Changing a minibinder against a DUF1883 domain-containing protein

The target was a DUF1883 domain-containing protein from Morganellaceae.

Target sequence: MPSVSHVLTREYLESETTLSITCSHQTNVLVMDDENYAAFKNDEPYDWIGGFSSVFPVRITVSTPGYWNIVFSLPDTLSSSEFDYVINKR

Starting binder sequence: NIVLMHNITVPKLKRILDVLKEGATAEDLEEFLEIVEQNREKYKDDPEEYEALIKEIEEEIEKKKQ

Predicted structure:
Amino acid sequence: MPSVSHVLTREYLESETTLSITCSHQTNVLVMDDENYAAFKNDEPYDWIGGFSSVFPVRITVSTPGYWNIVFSLPDTLSSSEFDYVINKR
Amino acid sequence: NIVLMHNITVPKLKRILDVLKEGATAEDLEEFLEIVEQNREKYKDDPEEYEALIKEIEEEIEKKKQ
């Protein structure tokens, strides 16, 4: 299957911003630029920061300023309406 | 500085707190409390539920400090 159900939030982040992310469920927490997000959606090779997380908060630092896509890829058994998250920027 | 889902309810925030109880430090919980307090206006229609959440967060912070 080319893509998975996901929740997206897109944020402008300064250089060396650390995101503290907490989710209601274990999930993949992926941070990527626009090029890689387009690839993700098209089931093409892509790069990201982060990964699967079962312990929260998870901290992810970006080293380059700009818009970043924060992608929560959900398992097939979880509806996006049942998924909650909170993000803090430091 | 905080990104939340639109119309996040107090029960959803309690679910987040339950997750944080498992692994968060007192500092992490203080950050969460600040987020919840900054959004106080969103919960003016049901202040009892909101205030109970605030107290629960504060109690957990104290537990982590001890």
């Amino acid at each position: 299957m080319p893509s998975v159900s996901h929740v997206l939030t897109r944020e402008y982040l300064e250089s060396e911003t650390t995101l503290s992310i907490t989710c209601s469920h274990q999930t993949n927490v992926l941070v990527m630029d626009d090029e890689n997000y387009a690839a993700f959606k098209n089931d093409e090779p892509y790069d990201w920061i982060g990964g699967f997380s079962s312990v929260f908060p998870v901290r992810i630092t970006v080293s380059t300023p700009g818009y970043w896509n924060i992608v929560f890829s959900l398992p097939d058994t979880l509806s996006s309406s049942e998924f909650d998250y909170v993000i803090n920027k430091r | 500085n905080i990104v939340l889902m639109h119309n996040i309810t107090v029960p959803k925030l309690k679910r987040i707190l339950d997750v944080l109880k498992e692994g968060a430090t007192a500092e992490d919980l203080e950050e969460f409390l600040e987020i919840v307090e900054q959004n106080r206006e969103k919960y003016k229609d049901d202040p009892e539920e909101y205030e109970a959440l605030i107290k629960e967060i504060e109690e957990e912070i104290e537990k982590k400090k001890q």

Every structure here was computed, and every binding outcome was predicted from those models rather than measured.

We began with p.Leu4Ile, in the binder's strand, where leucine only grazed the target's Tyr85 and Val86. The change was expected to leave the complex about as strong as before. Isoleucine found no lasting contact, so its different branching probably had little to act on. The starting design remained the incumbent, our best so far.

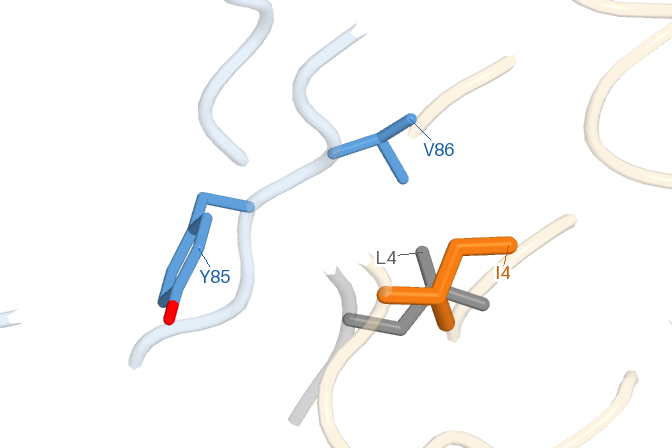
The site of p.Leu4Ile near target Tyr85 and Val86, with the old side chain in gray, the new one in orange and target residues in blue. These views use one predicted model apiece and draw its polar contacts as dashes; only those that persist from model to model count as bonds in the text.

Next came p.Arg15Gln, in the first helix. Arginine lay against the target's Ser24, hydrogen-bonded to the Glu82 backbone and formed a salt bridge with Asp84. Once glutamine was introduced, the predicted interaction persisted essentially unaltered, and the incumbent stayed. Glutamine merely brushed Ser24 and His25, suggesting that arginine's polar bonds had been worth little overall.

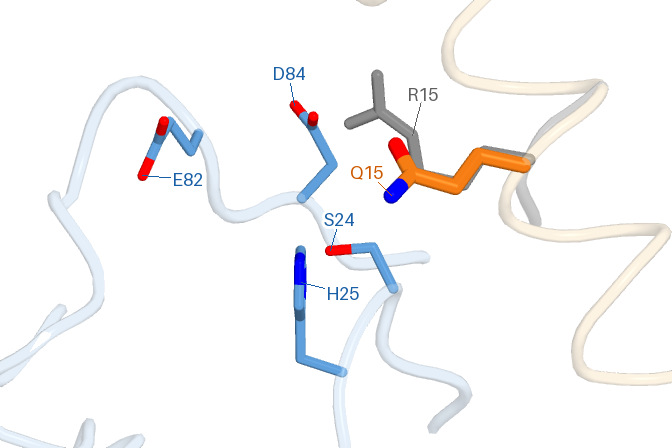
The change p.Arg15Gln beside target Ser24, His25, Glu82 and Asp84.

One residue along, we tried p.Ile16His. Isoleucine sat against two stretches of the target, Thr22 to Ser24 and Asp84 to Val86. Compared with the incumbent, this binder showed a large gain in predicted affinity and took its place. Histidine kept most of the packing while hydrogen-bonding to Thr22, Asp84 and the Ser24 backbone. Its ring can both fill space and donate or accept hydrogen bonds, which plausibly suited this partly polar patch.

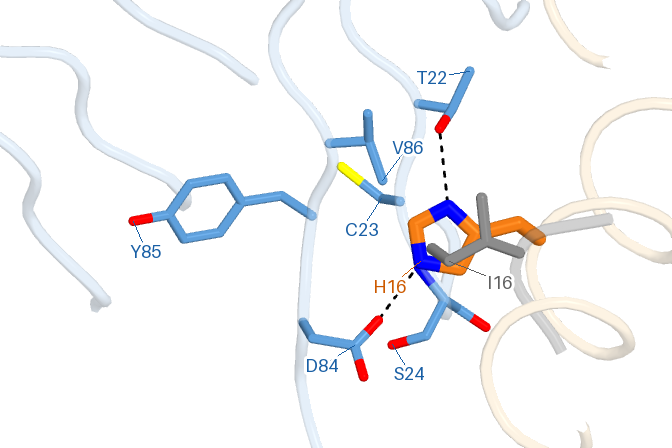
The change p.Ile16His among target Thr22, Cys23, Ser24, Asp84, Tyr85 and Val86.

We then returned to p.Leu4Ile. In the new incumbent, leucine touched the target's Glu11 and Ile87 and shared a backbone hydrogen bond with Ile87. Placed in this background, the change shifted predicted binding favorably and was carried forward. Isoleucine preserved those contacts and also reached Lys89. Beta-branched residues suit strands, and that preference may have mattered now that this strand was paired with the target's.

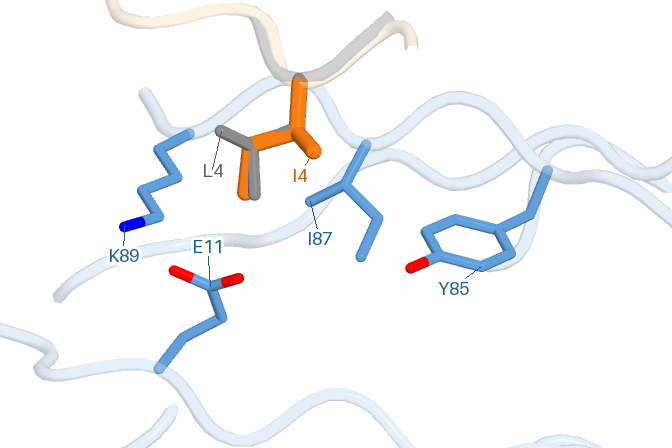
The change p.Leu4Ile with target Glu11, Tyr85, Ile87 and Lys89.

In the fifth trial, p.Arg15Tyr replaced an arginine that by now rested only on the target's Ser24 and His25. With this change, the models said, the binder would bind far worse, so we kept the incumbent. The variant could not be placed reliably on the target. A broad, rigid ring may have been hard to accommodate, but we had no dependable contacts to check that against.

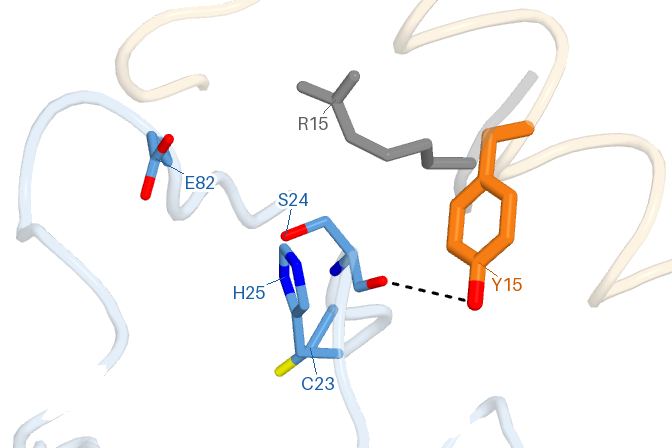
The site of p.Arg15Tyr with target Cys23, Ser24, His25 and Glu82.

The change p.Lys12Pro removed a first-helix lysine that leaned on the target's Asp84 and formed a salt bridge with it. In silico, affinity declined sharply, and the incumbent held. Proline only skimmed Ser24 and Asp84, although the binder's Arg15 picked up a salt bridge to Asp84. Proline lacks both a charge and a backbone amide hydrogen, so the lost lysine and a disturbed helix were both plausible causes.

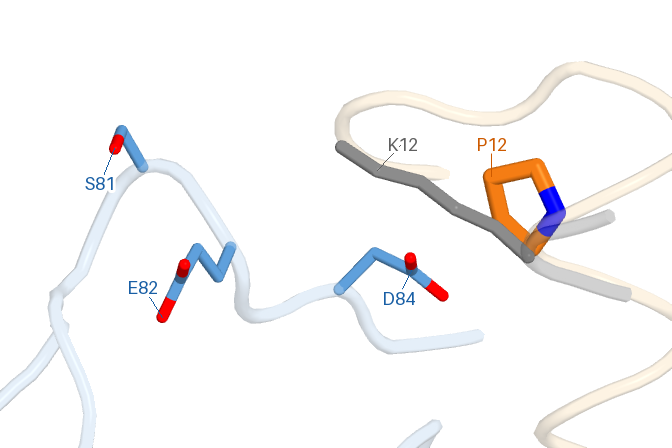
The change p.Lys12Pro near target Ser81, Glu82 and Asp84.

With p.Arg15Asn we revisited the arginine lying on the target's Ser24 and His25. This change was expected to leave the complex much as it was, and it was not adopted. Asparagine retained only the Ser24 contact. Taken with glutamine and tyrosine, this suggested a position that tolerated modest polar side chains more readily than an aromatic ring.

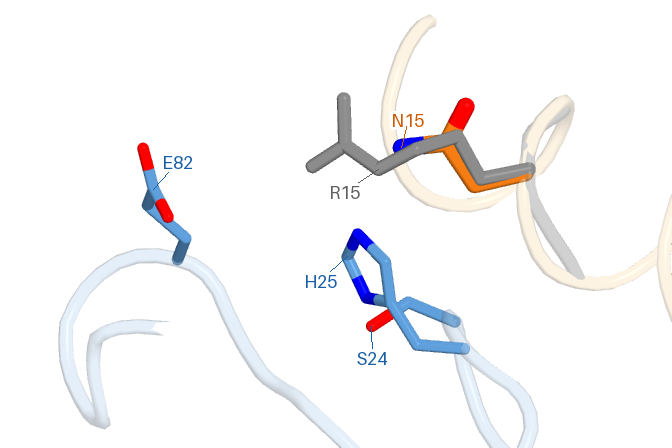
The change p.Arg15Asn beside target Ser24, His25 and Glu82.

We next combined p.His16Met + p.Val19Tyr. Histidine hydrogen-bonded to the target's Thr22, Asp84 and Ser24, while valine, a helical turn away, touched His25 and Phe56. Once the pair was introduced, the modelled interaction weakened, and the incumbent stood. Methionine covered the same patch without the hydrogen bonds, and tyrosine extended its contacts to Ser24 and Gln26. Extra packing may have failed to repay the lost bonds, though the two effects could not be separated.

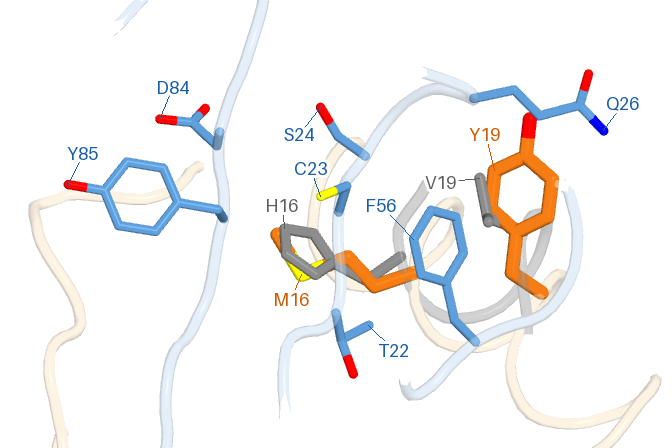
The changes p.His16Met + p.Val19Tyr with target Thr22, Cys23, Ser24, Gln26, Phe56, Asp84 and Tyr85.

In the second helix, p.Phe32Arg replaced a ring that scarcely met the target's Thr22. Compared with the incumbent, this binder showed a large loss of predicted affinity and was set aside. Arginine hydrogen-bonded to Thr22 and touched Val86, but the binder's His16 lost its bonds to Thr22 and Ser24. The newcomer may have competed with histidine, or phenylalanine may have been supporting the binder's own fold.

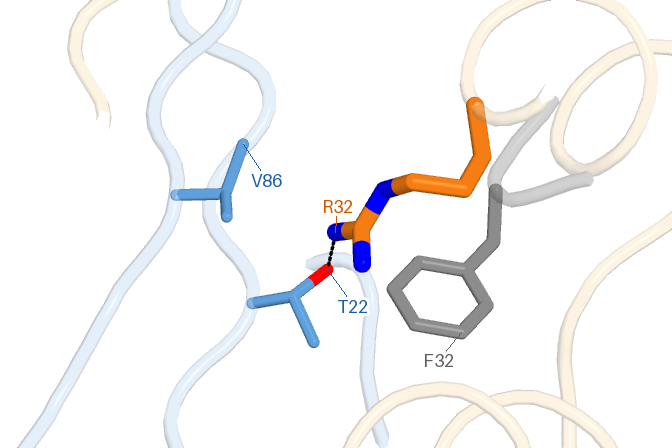
The change p.Phe32Arg next to target Thr22 and Val86.

Then came p.Asp28Lys, in the same helix. Aspartate lay against the target's Pro57 and formed a salt bridge with Arg59. Placed in the incumbent, the change shifted predicted binding very unfavorably and was dropped. No trustworthy arrangement of the complex emerged. The likely reason was electrostatic, since a positive charge replaced the negative partner of Arg59.

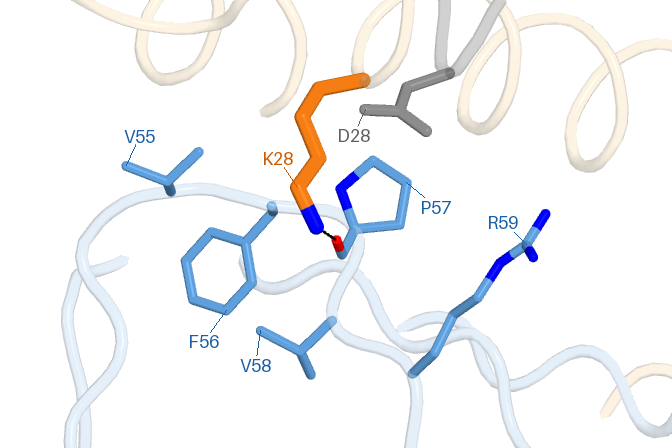
The site of p.Asp28Lys with target Val55, Phe56, Pro57, Val58 and Arg59.

The following trial was p.Ile4Thr + p.Phe32Val. Isoleucine contacted the target's Glu11, Ile87 and Lys89, while phenylalanine just reached Thr22. With both changes, the binder was predicted to bind far worse, leaving the incumbent in place. Threonine kept the backbone bond to Ile87 but traded packing for hydrogen bonds to Glu11 and Lys89, and valine made no persistent target contact. Both changes removed hydrophobic bulk, and either could have been responsible.

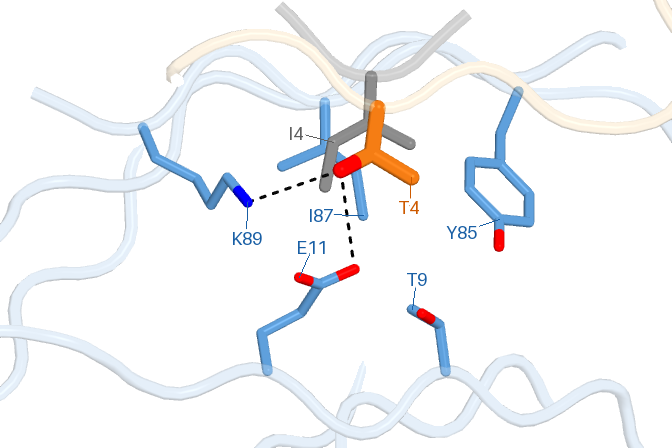
The change p.Ile4Thr with target Thr9, Glu11, Tyr85, Ile87 and Lys89.

In p.Ile4Phe + p.Val19Thr, we altered that same isoleucine along with the valine touching the target's His25 and Phe56. In silico, affinity fell far below the incumbent's, and neither change was kept. Phenylalanine retained the Ile87 backbone bond but lay on Tyr85 instead of isoleucine's partners. Threonine hydrogen-bonded to the Cys23 backbone and lost Phe56. Forfeited nonpolar contacts at either site might have explained the decline.

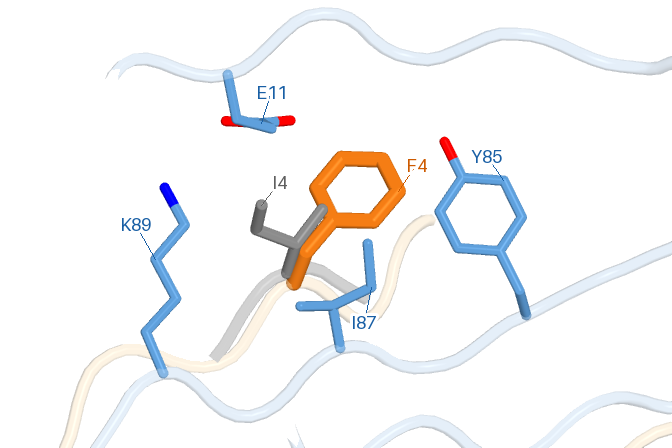
The change p.Ile4Phe with target Glu11, Tyr85, Ile87 and Lys89.

Next was p.Ile8Asp + p.His16Val. The loop isoleucine rested on the target's Asp84, and histidine bridged Thr22, Ser24 and Asp84. The pair was expected to weaken the complex greatly, so the incumbent continued. Aspartate had no stable target contact, and valine touched only Thr22. Repulsion from Asp84 and a side chain too short for histidine's site were both reasonable suspects.

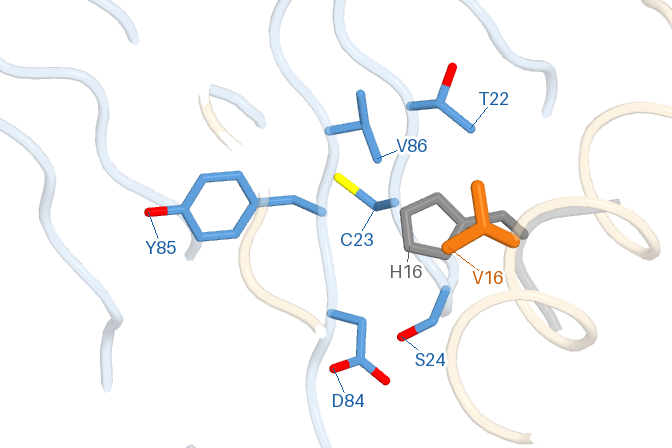
The change p.His16Val among target Thr22, Cys23, Ser24, Asp84, Tyr85 and Val86.

We then exchanged two basic residues with p.Lys12Arg + p.Arg15Lys. Lysine paired with the target's Asp84, and arginine lay on Ser24 and His25. Once these changes were introduced, the predicted interaction strengthened, giving us a new incumbent. Arg12 kept the salt bridge, touched Glu82 and hydrogen-bonded to the Ser81 backbone, while Lys15 touched only Ser24. Elsewhere, the binder's Glu22 gained a hydrogen bond to the target's Gln26. Arginine's broad charged group plausibly suited this acidic patch, but neither change was tested alone.

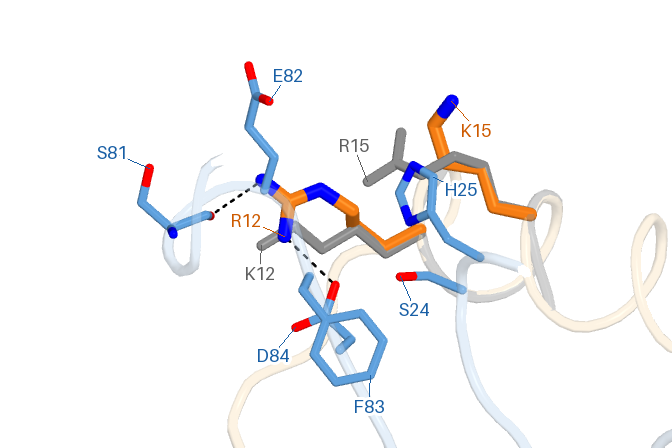
The changes p.Lys12Arg + p.Arg15Lys with target Ser24, His25, Ser81, Glu82, Phe83 and Asp84.

Back in the second helix, p.Glu31Ile replaced a glutamate that hydrogen-bonded to the target's Ser20 and Asn88 and formed salt bridges with Arg59 and Arg90. Compared with the incumbent, the variant showed a loss of predicted affinity and was not retained. Isoleucine made only glancing contact with Asn88. A hydrocarbon side chain presumably had little to offer such a polar, positively charged surface.

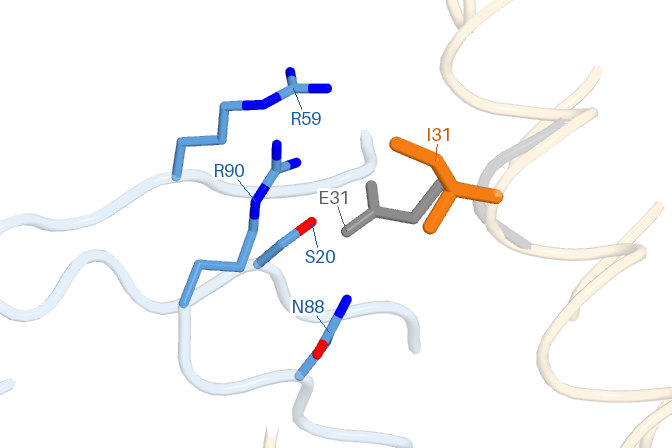
The change p.Glu31Ile with target Ser20, Arg59, Asn88 and Arg90.

With p.Asp28Val we returned to the aspartate that touched the target's Pro57 and paired with Arg59. Placed in the incumbent, valine shifted predicted binding strongly for the worse and was discarded. It kept the Pro57 contact but lost the salt bridge, and the binder's Leu20 came away from Pro57. Since a neutral replacement fared badly as well as a positive one, the negative charge itself probably mattered.

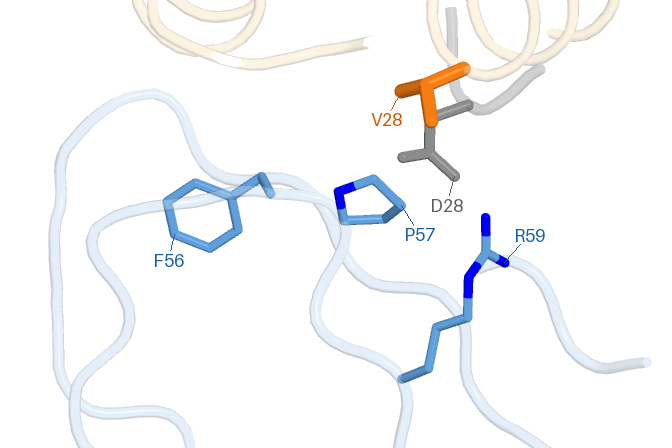
The change p.Asp28Val near target Phe56, Pro57 and Arg59.

The pair p.Ile4Lys + p.His16Ile followed. Isoleucine touched the target's Glu11, Ile87 and Lys89. Histidine now hydrogen-bonded to Thr22 and the Ser24 backbone and packed against Asp84 to Val86. With both changes, the binder was predicted to bind much worse, and the incumbent stayed. Lysine gained a salt bridge to Glu11 and touched Tyr85 but gave up isoleucine's packing, while Ile16 lost histidine's hydrogen bonds and its reach to Tyr85 and Val86. Reversing the earlier gain at position 16 probably contributed, leaving lysine's share unknown.

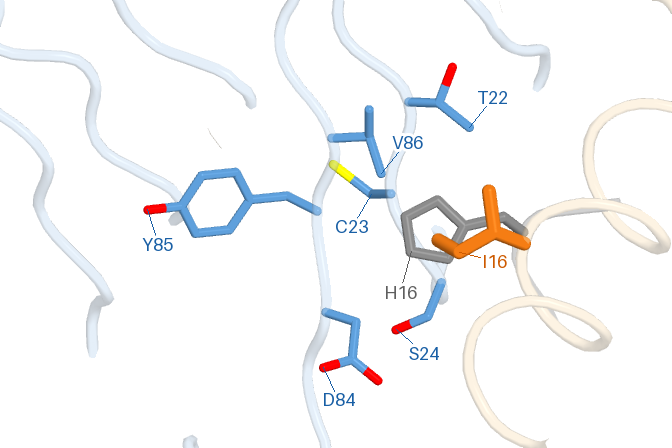
The change p.His16Ile among target Thr22, Cys23, Ser24, Asp84, Tyr85 and Val86.

The change p.Leu20Glu replaced a first-helix leucine nestled against the target's Thr22, Phe56 and Pro57. In silico, affinity declined steeply, and the incumbent remained. The binder moved to a different position, where glutamate hydrogen-bonded to Ser20 and formed salt bridges with Arg59 and Arg90, while the binder's Arg12 lost Ser81 and Glu82. A charge was probably unwelcome in leucine's largely nonpolar site, and the new bonds apparently did not compensate.

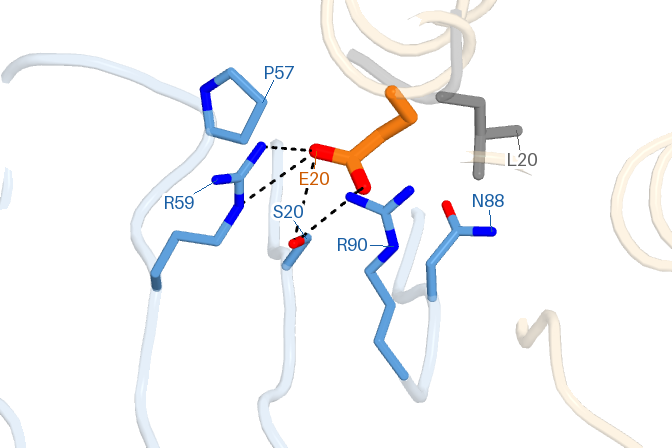
The change p.Leu20Glu, with the old binder laid onto the new pose, near target Ser20, Pro57, Arg59, Asn88 and Arg90.

The best design overall therefore carried p.Leu4Ile + p.Lys12Arg + p.Arg15Lys + p.Ile16His. Its predicted binding was far better than that of the starting design, and its interface was modelled with confidence.

Final binder sequence: NIVIMHNITVPRLKKHLDVLKEGATAEDLEEFLEIVEQNREKYKDDPEEYEALIKEIEEEIEKKKQ

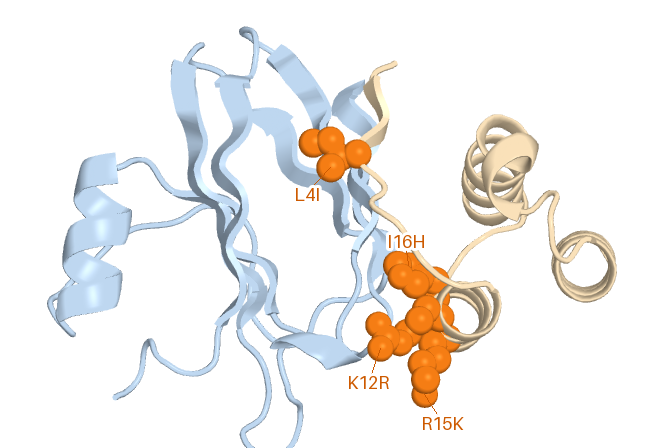
The whole final complex, with the target in pale blue, the binder in pale orange and the side chains that differ from the start as orange spheres.

So what did this target want? The predictions favored histidine at binder position 16, packing between the target's Thr22 to Ser24 and Asp84 to Val86 stretches while supplying hydrogen bonds. They favored a positive residue at binder position 12, facing Asp84, with the best design pairing Arg12 with Lys15. They also favored acids at binder positions 28 and 31, facing the target's Arg59 and Arg90.

Around these polar contacts, the models preferred hydrophobic side chains: Ile4 on the binder strand that paired with the target's Ile87 and Lys89, and Leu20 against the target's Phe56 and Pro57. The binder's Ile8, Val19 and Phe32 seemed worth keeping too, although the first two were changed only in combinations.

The predictions argued against proline at binder position 12, tyrosine at the otherwise tolerant position 15, purely nonpolar residues at 16, glutamate at 20, arginine at 32 and the removal of either acid at 28 or 31. New hydrogen bonds or salt bridges were no assurance of better predicted binding when they came at the expense of existing contacts.